Biochemist: The site on this target, a bacterial TnsA endonuclease N-terminal domain-containing protein, mixes acidic and basic side chains with nonpolar patches and exposed backbone. How does a 68-residue minibinder satisfy them all?

The target: MVYQRTTEQKRHDLANARAYEDYVAVQVGVPVHTRFDARDDLDIWHPGWMLEIKEKNQPLTERWHLLDGVEERNLFVLDELTVRKALSWYPGVFLLLRDNAHDHHLPEDQRQPRLFLAPIWEIVGVKRERVDRGGKGKWILDLTDFTRLADEANVPEFAHHALTEQKWKQSHCLGGSVEQV

The starting binder: SELEERLREAAREIARNRDLTADDILDLLKRRFPDAVTISVKVDKDGTVKIFIRFPGQRPYILVFRRQ

Structural biologist: Its first strand pairs with the backbone of target R148 and A150, its third with S177, E179 and V181, and salt bridges surround them. Every structure and binding outcome here is a prediction, with no measured affinity behind it.

Biochemist: Each round modifies the baseline, the best design so far. Take L26F+K45R+F52V. Binder L26, in helix 2, rests on target R148 and A150; loop residue K45 pairs with D142 and D145; F52, in strand 2, contacts E157 and H161. Is this a downgrade?

Structural biologist: Yes, a large predicted downgrade, with no reliable placement on the target. Phenylalanine may crowd position 26, but three simultaneous replacements obscure the cause.

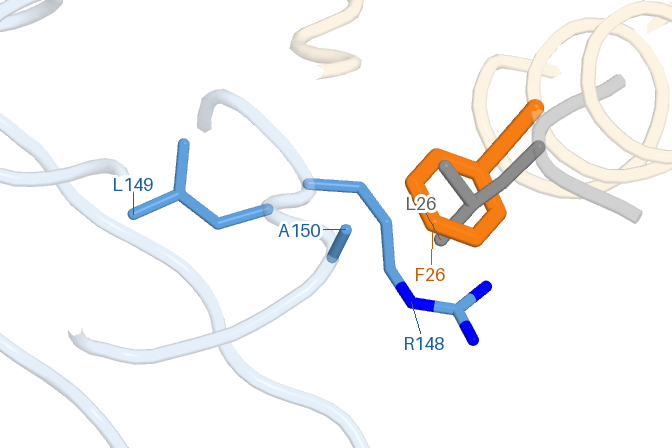
L26F beside target R148, L149 and A150, with the old side chain gray, the new orange and target residues blue. In every panel, a dashed line is a polar contact in that particular model; the text goes by what most predictions agree on, which may be fewer bonds.

Biochemist: In R59Y+Y61H, loop residue R59 touches target Q180 and V181, and Y61, in strand 3, lies against V178 and Q180. Tighter or looser binding?

Structural biologist: Neither; predicted binding is about the same. Both positions lose steady contact, as does binder P60 with target V181. The contacts don't explain why that costs so little.

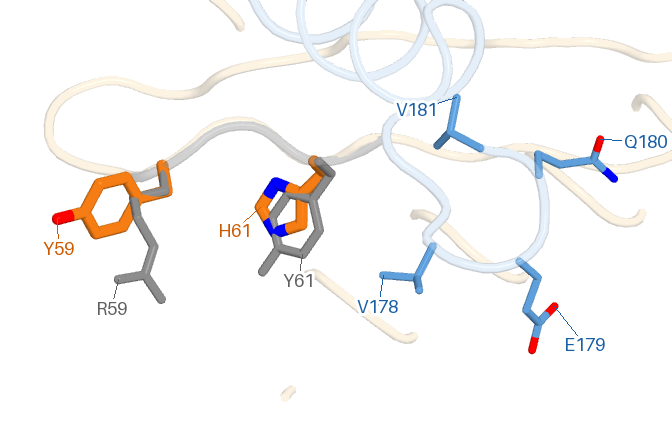
R59Y+Y61H near target V178, E179, Q180 and V181.

Biochemist: Does T38S+F52L compromise recognition? T38, in strand 1, touches target N154 and hydrogen-bonds to E157, which F52 contacts along with H161.

Structural biologist: No, predicted recognition improves, and this becomes the baseline. S38 hydrogen-bonds to both N154 and E157, while L52 rests on E157. Smaller side chains may settle better against this target helix, though neither earns separate credit.

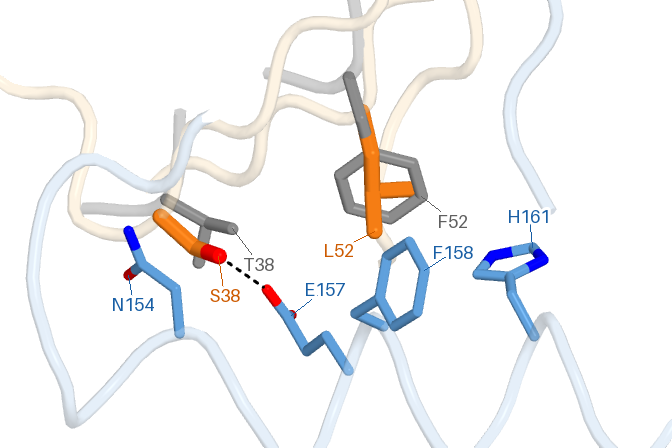
T38S+F52L with target N154, E157, F158 and H161.

Biochemist: Now D23E+V41Y+F65G. D23, in helix 2, forms salt bridges with target R73, R114 and R148; V41 pairs with the R148 backbone; F65, in strand 3, grazes C173 and G176. Does association weaken or strengthen?

Structural biologist: It weakens greatly in the prediction, leaving no convincing bound arrangement. A longer acid could misfit the arginine cluster, tyrosine could crowd the paired strands, or glycine could destabilize the binder's sheet.

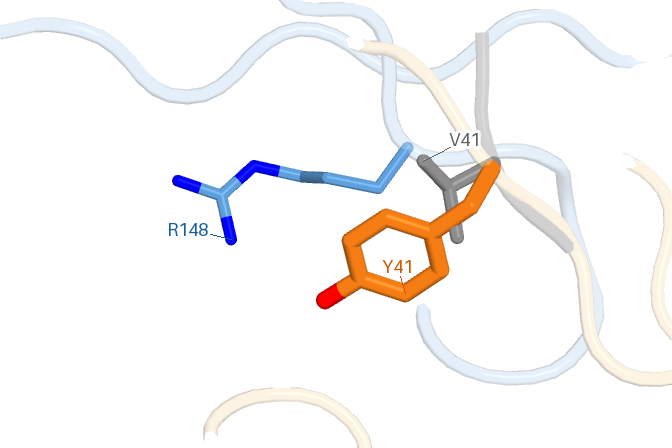
V41Y beside target R148.

Biochemist: Is L52I+Q58E beneficial? L52 sits on target E157, and loop residue Q58 only brushes Q180.

Structural biologist: No, it is predicted to be inconsequential. I52 shifts to H161 and E58 hydrogen-bonds to Q180, but binder I62 loses H161. Gains and losses may cancel.

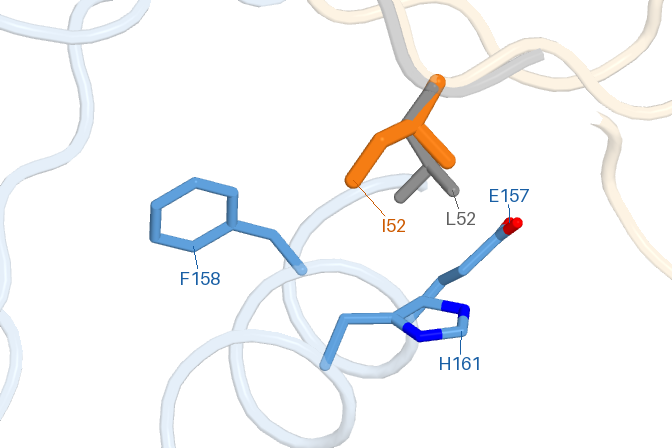
L52I with target E157, F158 and H161.

Biochemist: In this baseline, Y61 leans on target Q180. Should Y61W count as a downgrade?

Structural biologist: No, a predicted upgrade, and we carry it forward. W61 spans V178, E179 and Q180, although binder I62 loses H161. The larger ring probably covers more of the target strand, even though histidine's lost contacts cost little in the earlier pair.

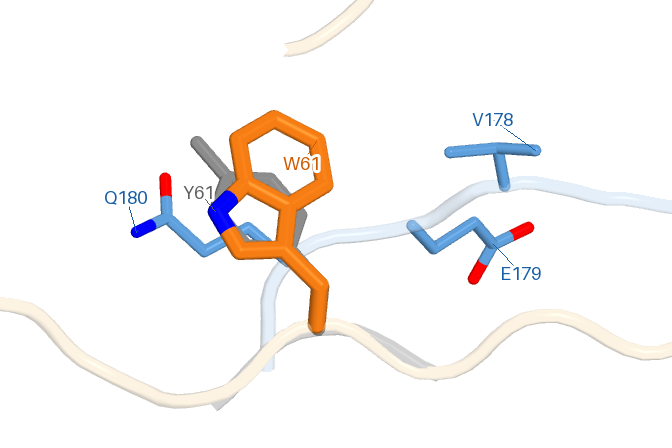
Y61W against target V178, E179 and Q180.

Biochemist: Its neighbor I62 pairs with the backbone of target E179 and touches V181. Does I62V bind more tightly or more loosely?

Structural biologist: About as well, by prediction, so I62 stays. Valine keeps both contacts and also suits a strand, so the extra carbon seems dispensable.

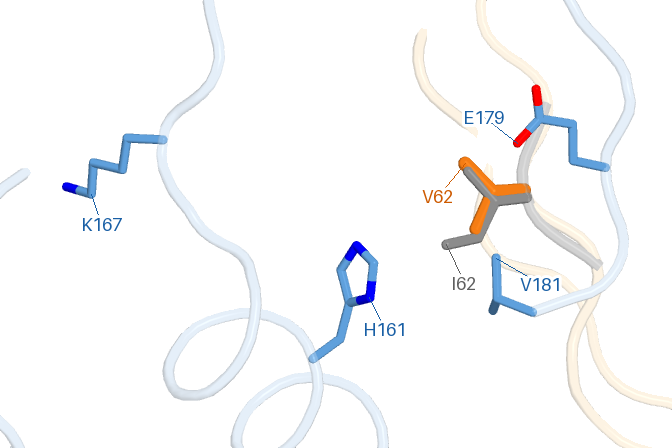
I62V with target H161, K167, E179 and V181.

Biochemist: R66, in strand 3, has no lasting target contact. Does R66P compromise recognition?

Structural biologist: No, modelled recognition is unaffected, and the baseline stands. Proline just skims target G175 and G176. It often disrupts strands, but is perhaps tolerated this near the binder's end.

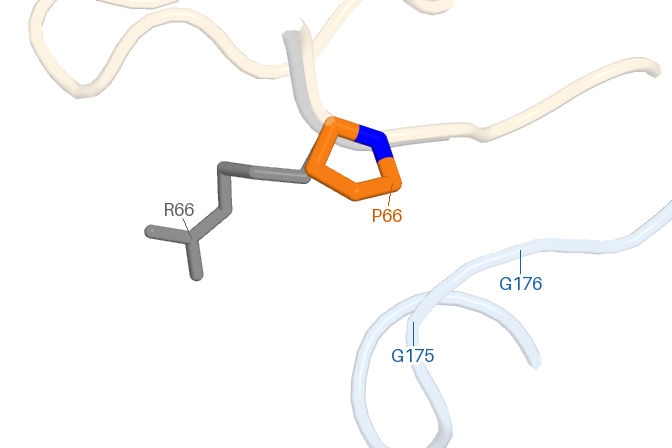
R66P near target G175 and G176.

Biochemist: R54, in strand 2, lies along target E157 and forms a salt bridge with it. Does R54Y weaken or strengthen association?

Structural biologist: It weakens predicted association sharply. Tyrosine still touches E157, but the salt bridge goes, as does the hydrogen bond from binder S38. That carboxylate probably needs a positive partner.

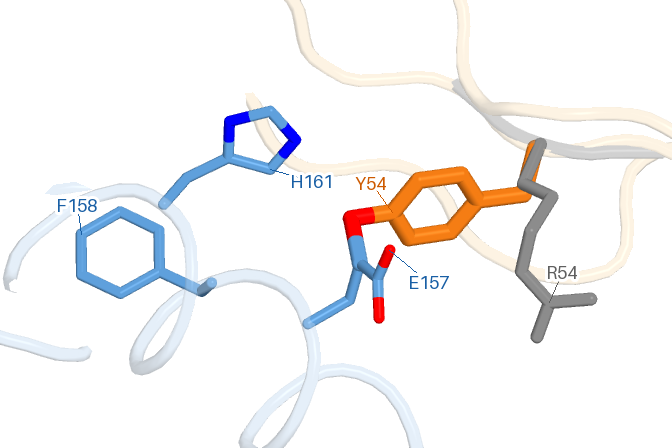
R54Y with target E157, F158 and H161.

Biochemist: Is Q58N+P60R+I62K beneficial? Q58 grazes target Q180, loop residue P60 touches E157 and pairs with the V181 backbone, and I62 meets E179 and V181.

Structural biologist: No, it is predicted to be detrimental. R60 and K62 keep the backbone bonds, and K62 reaches W168, but N58 makes no steady contact and binder R59 loses its hydrogen bonds to Q180 and V181. Added positive charges might disturb the loop, though no replacement is isolated.

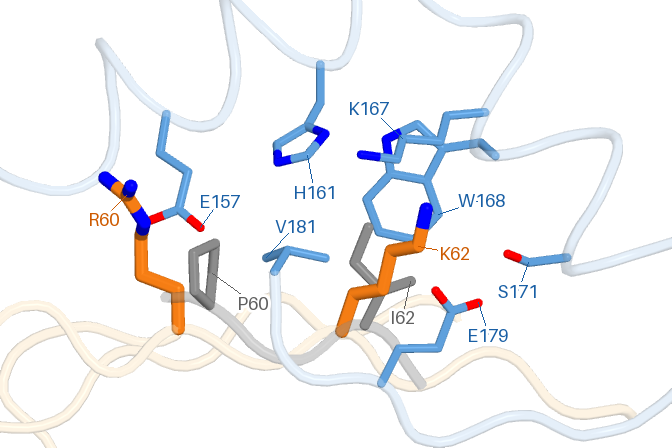
P60R+I62K with target residues including E157, W168, E179 and V181.

Biochemist: A22, in helix 2, scarcely reaches target R148. Is A22T a downgrade?

Structural biologist: Yes, a predicted downgrade, although threonine makes fuller contact with R148. The contacts don't explain it; possibly the branched side chain suits the helix less well.

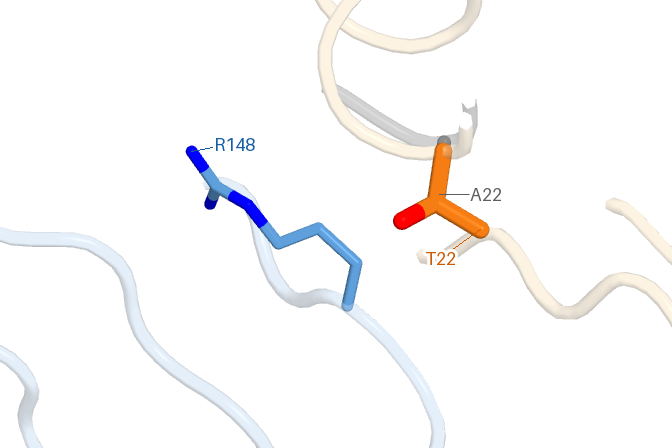
A22T beside target R148.

Biochemist: Consider E5R+S38F+P60A. E5, in helix 1, has no steady partner; S38 hydrogen-bonds to target N154 and E157; P60 touches E157 and V181. Tighter or looser?

Structural biologist: Tighter in the prediction, giving a new baseline. F38 lies across N154, E157 and F158, and binder V37 regains a backbone hydrogen bond to N154. A60 keeps only its backbone bond to V181, and R5 stays unengaged. Aromatic packing plausibly outweighs serine's hydrogen bonds, but the credit is shared.

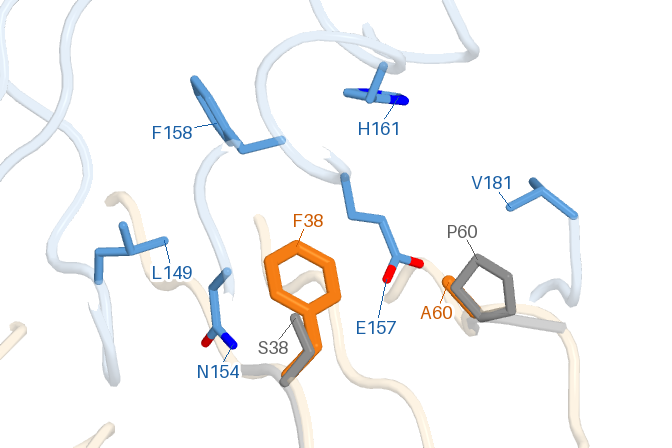
S38F+P60A with target residues including N154, E157, F158 and V181.

Biochemist: K42, in strand 1, forms a salt bridge with target E122 and rests on T147. Does K42R compromise recognition?

Structural biologist: Yes, predicted recognition suffers badly. Arginine keeps the salt bridge and hydrogen-bonds to the D145 backbone, but leaves T147. Lysine's slimmer shape seems to matter beyond its charge.

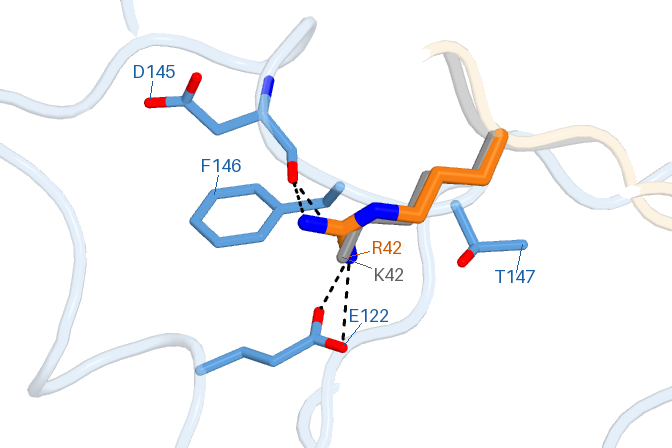
K42R with target E122, D145, F146 and T147.

Biochemist: In D44E+K50E+Q58F, strand 1 residue D44 lacks steady contact, K50 in strand 2 lies against target W168, and Q58 brushes Q180. Weaker or stronger association?

Structural biologist: Far weaker, as modelled. E50 hardly reaches W168, while the other two gain nothing. K50 pairs with target E165 in the starting model, so charge reversal is a plausible but unproven culprit.

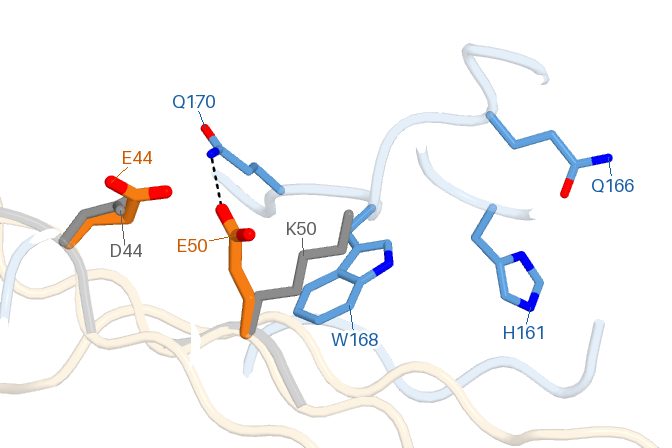
D44E+K50E near target H161, Q166, W168 and Q170.

Biochemist: Is L3E+D44Y+I62V beneficial? Neither L3, in helix 1, nor D44 holds the target steadily; I62 now touches target K167 and V181 and pairs with E179.

Structural biologist: Yes, a predicted benefit, and all three are kept. E3 and Y44 make no steady contact, and V62 retains only E179 and V181. The contacts don't account for the gain, and I62V alone was neutral on an earlier baseline.

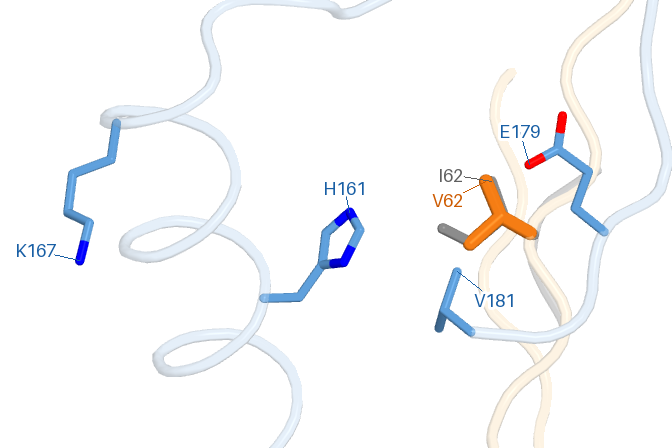
I62V with target H161, K167, E179 and V181.

Biochemist: Which design is best overall?

Structural biologist: This one, carrying L3E+E5R+T38F+D44Y+F52L+P60A+Y61W+I62V. It is predicted to bind far better than the start, with a confidently modelled interface.

Its sequence: SEEERRLREAAREIARNRDLTADDILDLLKRRFPDAVFISVKVYKDGTVKILIRFPGQRAWVLVFRRQ

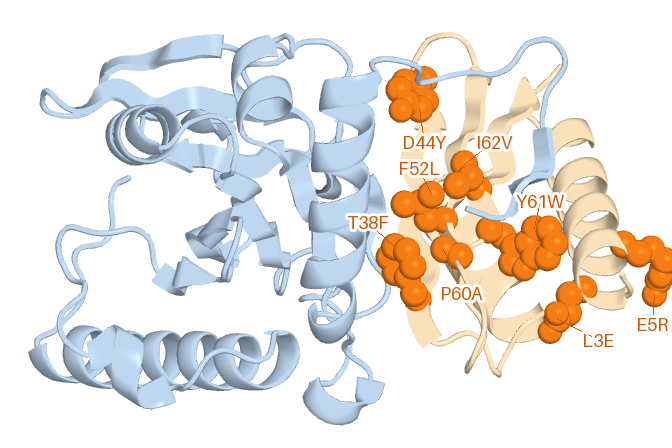
The whole final complex, with the target pale blue, the binder pale orange and side chains differing from the start as orange spheres.

Biochemist: What does this target want from a binder?

Structural biologist: The predictions favor backbone pairing on two edges: binder I39 and V41 with target A150 and R148, and binder A60, V62 and V64 with target V181, E179 and S177. They favor tryptophan at 61 over target V178 to Q180 and, less certainly, phenylalanine at 38 and leucine at 52 against the target helix bearing F158.

The best model also matches charges: binder D23 faces the target's arginine cluster, while K42, K45, K50 and R54 meet target E122, D145, E165 and E157. The predictions argue against arginine at 42, tyrosine at 54 and threonine at 22. Bulk at 26 or 41, an acid at 50 and positive charge at 60 and 62 are suspect, but appear only in combinations.